Mutating a helical minibinder against a PKD domain-containing protein

An isoleucine on a surface loop, with a valine, a proline and a leucine nearby, marked the site that a 63-residue minibinder covered in this study. The target was a PKD domain-containing protein from Schaalia sp. 19OD2882, possibly a single domain of it.

Target sequence: MGRARGQCPPEPADAPFVPSDWQITRRALATVTVEPAGLVMQPPNLAVVGIAQLAHATRTHQEHAVNMLGKTVTITFHAQEFIFDFGDGSHPVVSHDPGAPYPDMTNQHTYEEPIESTHLTLTTWWQATVTNPWTGHTITLHEKLKTVETTPPFEVKHLHIALTDTAEELQGH

Starting binder: MSKELKELKILLQNLKQLAQEKGLPDIVKEMEKFEKEGYDDVKKYKSVIAKYFFEIGKSLQII

Folding the sequences together gives this model.
């Protein structure tokens, strides 16, 4: 017997639909665009053979607010893993560290040969967390989300060629 | 001296010449101090070359 004593009226007005944690999460993920981690290379538009090229990510955390049924649902993304591909066929660098701008030189790469045109690629894996404002529950998604971003193309040059681009040709003395 | 160290010393000289041509005497003085007091070590030369390359580039507003 799953019903009250013959009194199975319409539910009181104070029994509204309460979305499940997964309904909230799915809707938030469908609504939000995950931003890339903000790849920066230094120097920003060239690299020099034998000299460290730096790369780092500028965004490791992002929050998005989604309006659902009159409530604000917050979904947050935390960067878990950074994969830097320096575009020369070397093995990509996998790290939990976003790197940092110069004068930090922790995330660096040295090119061994000139390259007419290449680009850096950063793949970032994000962990999503959603708070259900109806229940107060917080869910961390098991499946990570991926962003991929590249720099504009740049040349890898020998130093003497790079100097020519900013000044007259070197005398070689 | 190894071939690699020889090439790094040449690269450092080219950087110093750039700093001189661009009128960056404080950087040139630092580079000369390193050359005088520097250890002939490949890892140290790579680190210092990268440092001065970025300092020169920052001073010239190209990085």
């Amino acid at each position: 017997m799953g019903r009250a004593r013959g009194q199975c009226p319409p539910e009181p007005a104070d029994a509204p639909f309460v979305p499940s944690d997964w309904q909230i999460t799915r809707r938030a993920l469908a609504t939000v665009t995950v931003e890339p981690a903000g790849l920066v290379m230094q120097p920003p538009n060239l690299a020099v053979v034998g000299i460290a090229q730096l790369a780092h990510a500028t965004r490791t955390h992002q929050e998005h607010a989604v309006n659902m049924l009159g409530k604000t649902v917050t979904i947050t993304f935390h960067a878990q893993e950074f994969i830097f591909d320096f575009g020369d066929g070397s093995h990509p660098v996998v790290s939990h560290d976003p790197g940092a701008p110069y004068p930090d030189m922790t995330n660096q790469h040295t090119y061994e040969e000139p390259i007419e045109s290449t680009h850096l690629t950063l793949t970032t894996w994000w962990q999503a967390t959603v708070t259900n404002p109806w229940t107060g529950h917080t869910i961390t998604l098991h499946e990570k989300l991926k962003t991929v971003e590249t720099t504009p193309p740049f040349e890898v040059k020998h130093l003497h060629i790079a100097l020519t681009d900013t000044a007259e040709e070197l005398q070689g003395h | 001296m190894s071939k690699e160290l020889k090439e790094l010393k040449i690269l450092l000289q080219n950087l110093k010449q750039l700093a001189q041509e661009k009128g960056l005497p404080d950087i040139v003085k630092e580079m000369e101090k390193f050359e005088k007091e520097g250890y002939d070590d490949v890892k140290k030369y790579k680190s210092v070359i990268a440092k001065y390359f970025f300092e020169i580039g920052k001073s010239l507003q190209i990085i």

Nothing was measured: every structure was predicted, and every effect on binding was estimated from the modelled interface.

At the outset, the binder's first helix laid Leu11 against target Ile51 and Leu159, Leu15 against Leu159, and Leu18 against Leu163. From its third helix, Ile49 and Phe53 met target Ile51, Ala50 met Met105, and Phe54 lay among Gln42, Pro43, Leu54, Tyr102 and Met105. Its terminal Ile63 rested on target Pro43. Each round was compared with the parent sequence, the best design up to that point.

1. F53L, in the third helix, was predicted to destabilize the complex severely. The phenylalanine had rested on target Pro43, Val48 and Ile51, whereas the leucine variant could not be placed on the target with confidence. Leucine is also hydrophobic, but may have been too small to span this patch. Phe53 was retained.

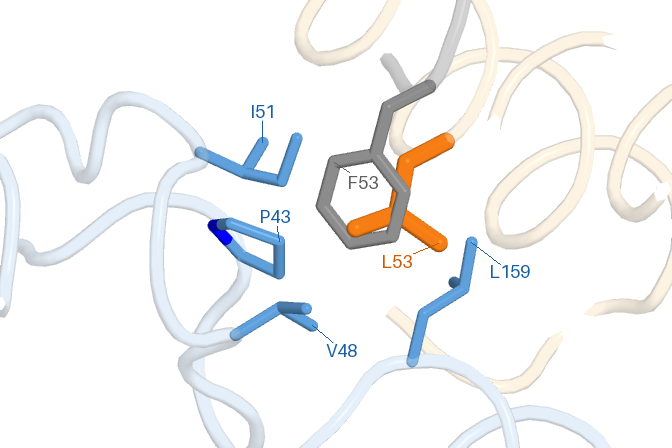
F53L beside target Pro43, Val48, Ile51 and Leu159, with the old side chain gray, the new one orange and the target residues blue. These views use one predicted model apiece and draw its polar contacts as dashes; a bond that most other predictions lack is treated as absent in the text.

2. N14K, in the first helix, left the prediction essentially unchanged. The asparagine had grazed target Leu159 and Leu163, and the lysine only brushed Leu159. Binder Ile62 gained a contact with target Leu170, to no evident benefit, and the mutation was not kept.

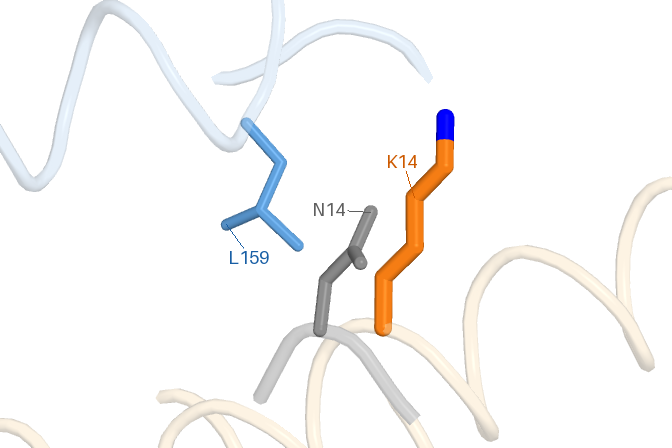
N14K shown with target Leu159.

3. K46R, in the third helix, came out ahead in the prediction. Neither side chain held a steady contact with the target, so the contacts did not explain the gain. Arginine, which spreads the same positive charge over a broader group, entered the parent sequence.

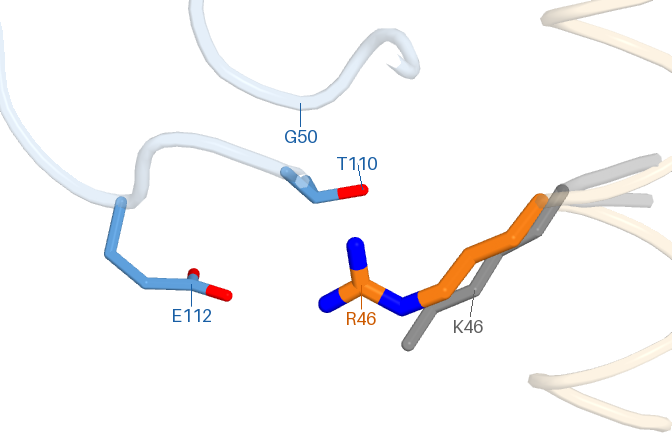
K46R near target Gly50, Thr110 and Glu112.

4. K22M, in the first helix, was expected to hurt binding. The lysine had lightly touched target Thr166 and Leu170, while methionine found no lasting partner, although binder Lys58 now reached target Tyr102. Trading a charge for a hydrophobic group with nothing to cover may have been the cost. Lys22 stayed.

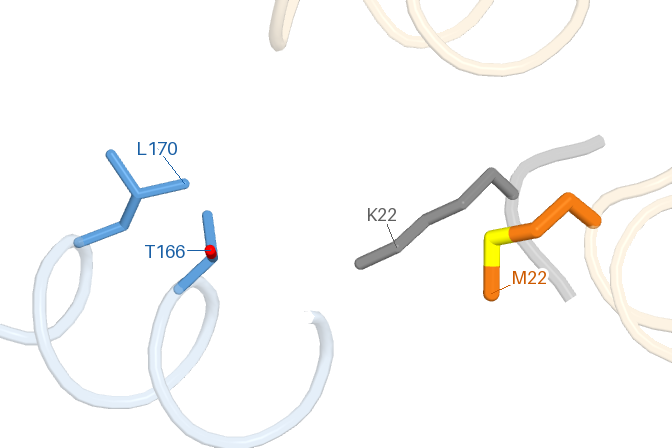
K22M with target Thr166 and Leu170.

5. Q61G, in the binder's terminal loop, made no appreciable difference in the model. Neither glutamine nor glycine engaged the target consistently, which suggested that this side chain contributed little. The parent sequence stood.

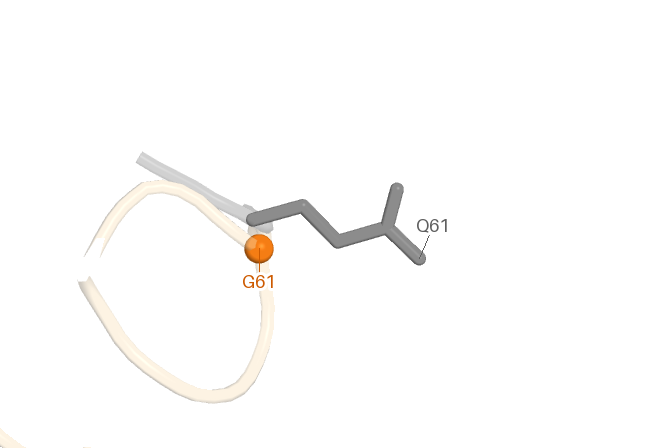
Q61G, with no target residue near enough to be drawn.

6. A50S, in the third helix, was predicted to stabilize the complex. Alanine had leaned on target Met105, and serine instead formed a hydrogen bond to the backbone of target Ala52. A small hydroxyl can satisfy an exposed loop backbone with little added bulk, which probably outweighed the lost contact between binder Leu18 and target Leu163. Ser50 was carried forward.

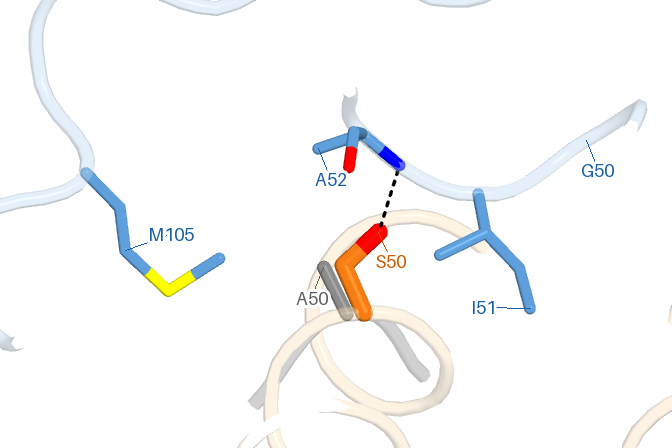
A50S among target Gly50, Ile51, Ala52 and Met105.

7. N14F made the design much less likely to bind, by the model. In this parent sequence the asparagine lay against target Ile161, but the ring only skimmed Leu159, His160 and Leu163. Binder Leu18 recovered target Leu163, while binder Leu11 lost Ile51. The rigid ring may have shifted the first helix off the central isoleucine, and the mutation was discarded.

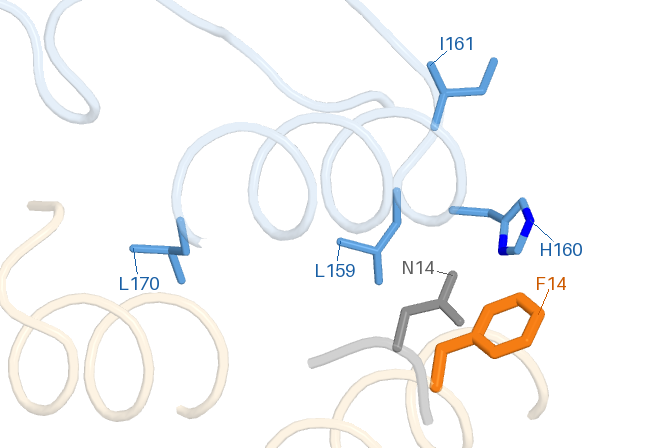
N14F alongside target Leu159, His160, Ile161 and Leu170.

8. F53Y came out behind in the prediction. Tyrosine kept the ring's contacts with target Pro43, Val48 and Ile51 and added Leu159, yet binder Leu11 again parted from Ile51. In this setting, making room for the hydroxyl may have disturbed the neighbouring packing. The parent sequence kept phenylalanine.

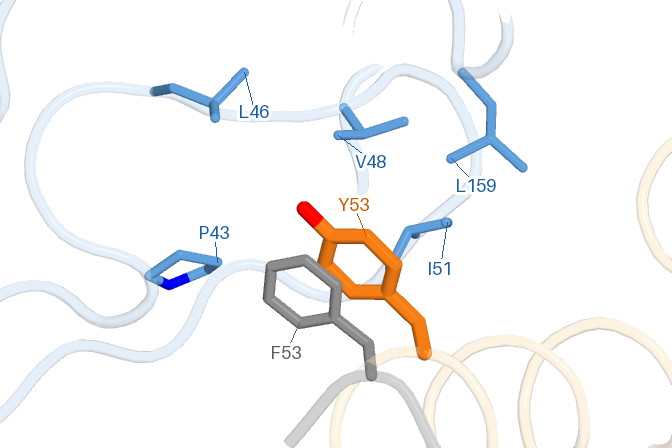
F53Y with target Pro43, Leu46, Val48, Ile51 and Leu159.

9. E7R and L11I in the first helix, K51M in the third and I62L in the terminal loop were together expected to hurt. Ile11 held target Leu159 but lacked leucine's contact with Ile51. Arg7 grazed target Val49 and Glu112, where glutamate had had no steady partner. Met51 brushed target Tyr102 as well as Met105, Leu62 gave up a faint touch on Pro44, and binder Glu55 gained a hydrogen bond to Tyr102. The loss at target Ile51 was a plausible cause, but no mutation could be blamed individually, and none was kept.

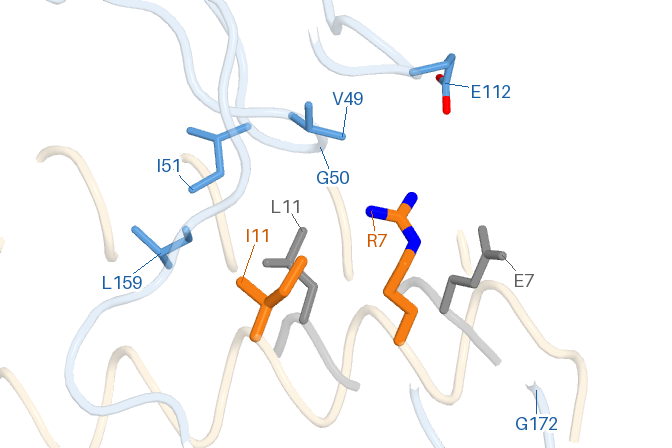
L11I and E7R near target Val49, Gly50, Ile51, Glu112 and Leu159.

10. N14K and E21Q in the first helix, with G57I and K58H in the third, were predicted to stabilize the complex greatly. Lys14 kept asparagine's contact with target Ile161, lay along Leu159 and hydrogen-bonded to that residue's backbone. Ile57 covered target Pro43 and Gln21 skimmed Ala162, Leu163 and Thr164, both from previously idle positions. His58, like lysine before it, rested on target Tyr102, and binder Ile63 moved from Pro43 to Gln42. The new packing and backbone bond may both have helped, but the credit could not be divided, and N14K alone had been neutral in round 2. All four mutations joined the parent sequence.

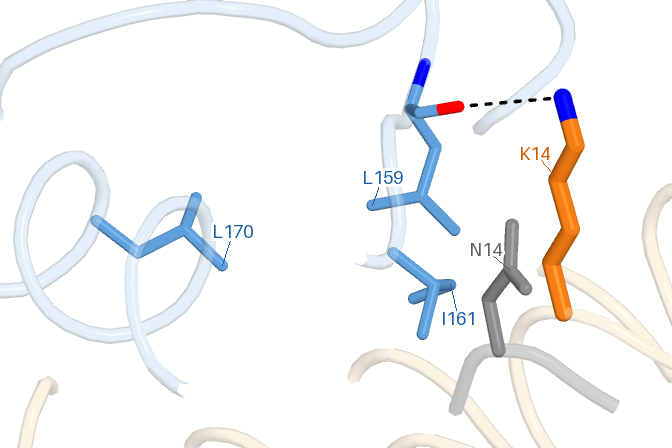
N14K with target Leu159, Ile161 and Leu170.

11. Q21S came out level with the parent sequence in the prediction. The shorter serine lost glutamine's glancing contacts with target Ala162, Leu163 and Thr164, so these were probably worth little. Gln21 remained.

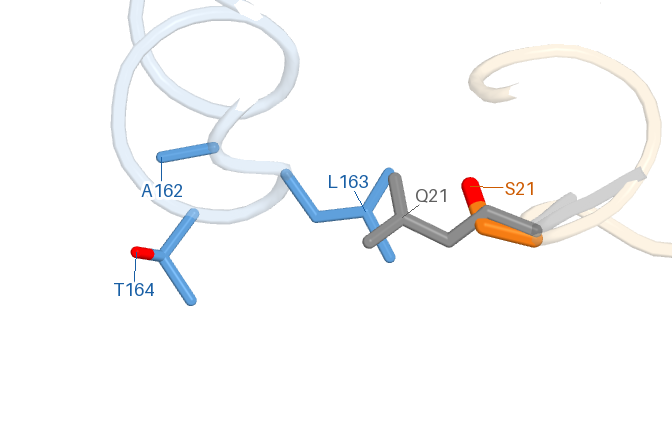
Q21S beside target Ala162, Leu163 and Thr164.

12. With L15V, in the first helix, the design became more likely to bind, by the model. Leucine had pressed on target Leu159, whereas valine only brushed Ile51 and Leu159, and binder Phe53 lost its contact with Pro43. These thinner contacts did not account for the gain, though a smaller residue may have let its neighbours settle. Val15 was adopted.

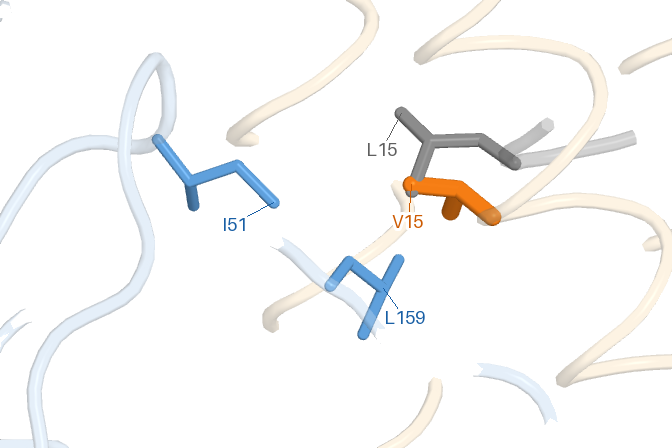
L15V with target Ile51 and Leu159.

13. Q21Y was expected neither to help nor to hurt. Glutamine had skirted the target from Ile161 to Thr164, and tyrosine, despite its size, made no persistent contact. As in round 11, the position appeared peripheral, and the parent sequence was unchanged.

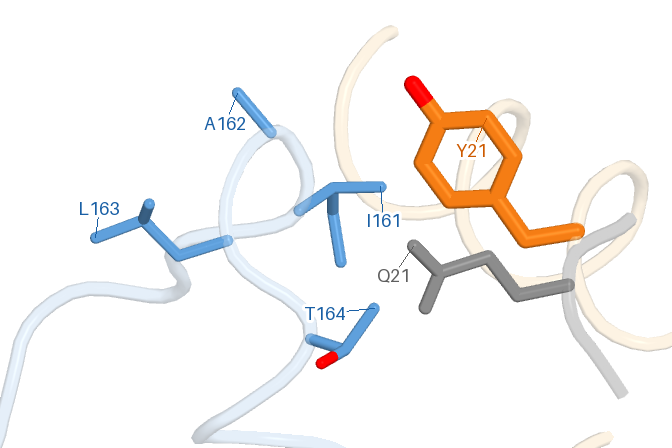
Q21Y near target Ile161, Ala162, Leu163 and Thr164.

14. L11Y left predicted binding about where it was. Tyrosine retained leucine's contacts with target Ile51 and Leu159, and exchanged the one with Gly50 for a hydrogen bond to the Val49 backbone. Binder Phe54 gained target Ile51, but binder Lys14, Ile49 and Phe53 lost their packing against Leu159, Ile51 and Val48, respectively. Gains and losses seemed to cancel, and Leu11 stayed.

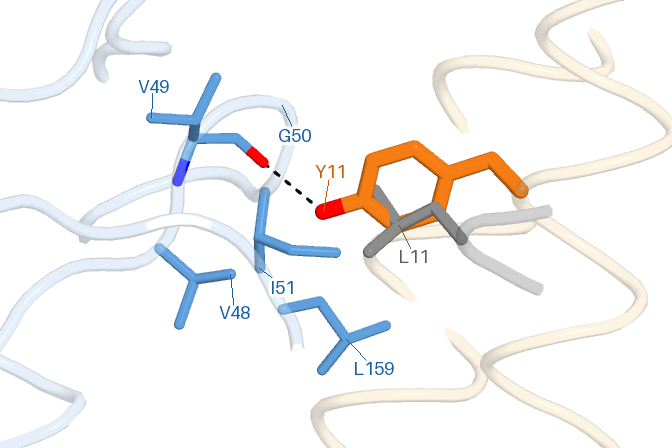
L11Y among target Val48, Val49, Gly50, Ile51 and Leu159.

15. F53Y, repeated on the newer parent sequence, was neutral in the prediction. Phenylalanine had covered target Val48 and Ile51, and tyrosine kept only Ile51. The contrast with round 8 suggested that the hydroxyl's cost depended on the surrounding residues. The mutation was not carried forward.

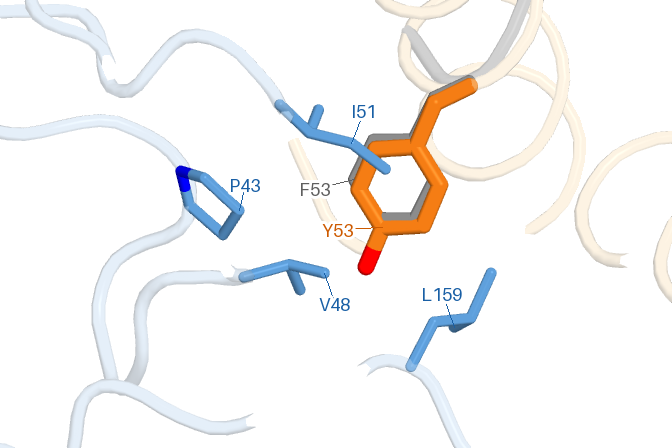
F53Y beside target Pro43, Val48, Ile51 and Leu159.

16. K14R had no clear effect on the modelled stability of the complex. Arginine lay against target Leu159 just as lysine had, presumably because both offer a flexible hydrocarbon stem beneath a charged tip. Lys14 was retained.

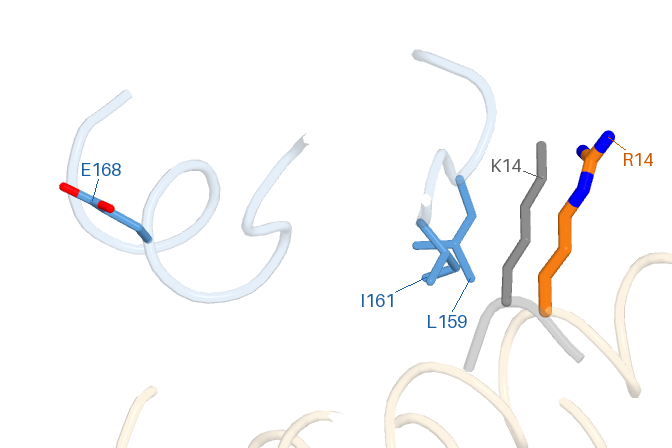
K14R with target Leu159, Ile161 and Glu168.

17. L11N was predicted to destabilize the complex. Leucine had fitted against target Gly50, Ile51 and Leu159, but asparagine scarcely reached Leu159, and binder Phe53 lost target Val48. A short polar amide was probably a poor cover for this hydrophobic surface, and the mutation was rejected.

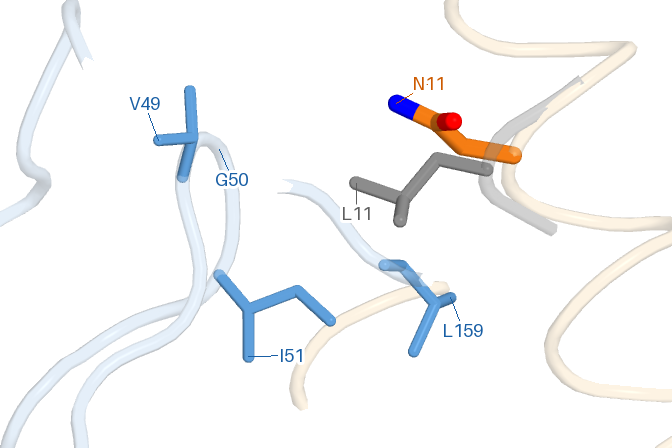
L11N near target Val49, Gly50, Ile51 and Leu159.

The best design overall was the one from round 12, carrying N14K, L15V, E21Q, K46R, A50S, G57I and K58H. It came out far ahead of the starting binder in the prediction, and its interface was modelled with confidence.

Final binder: MSKELKELKILLQKVKQLAQQKGLPDIVKEMEKFEKEGYDDVKKYRSVISKYFFEIIHSLQII

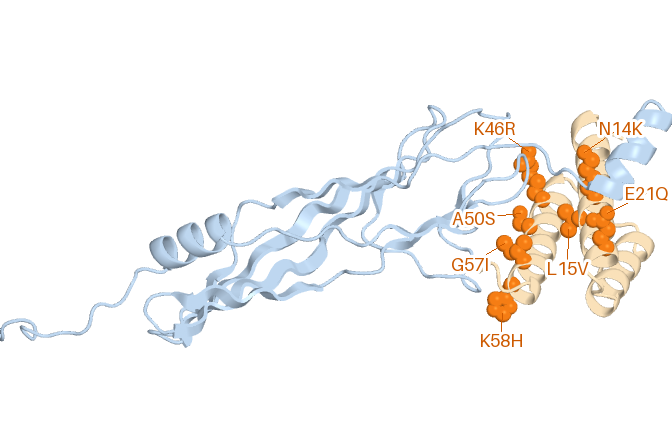
The whole final complex, with the target pale blue, the binder pale orange and the side chains that differ from the start as orange spheres.

The predictions favored, above all, hydrophobic cover for target Ile51 and its neighbours, supplied by binder Leu11, Ile49 and Phe53. Position 11 suited leucine or tyrosine, and position 53 called for an aromatic ring, with phenylalanine the more dependable. Binder Phe54, which was never varied, joined Ile57, His58 and Ile63 over the adjoining surface around target Gln42, Pro43 and Tyr102, while binder Leu18 met Ile161.

Around this core, the model preferred serine at binder position 50, bonded to the target's Ala52 backbone, and arginine at 46, which formed a salt bridge with target Glu112 in the final complex. It also preferred valine to leucine at 15, and accepted lysine or arginine at 14, against target Leu159. Binder positions 21 and 61 were indifferent to the single mutations tried. The predictions argued against leucine at 53, phenylalanine at 14, asparagine at 11 and methionine at 22, and every variant in which position 11 lost its hold on target Ile51 came out behind.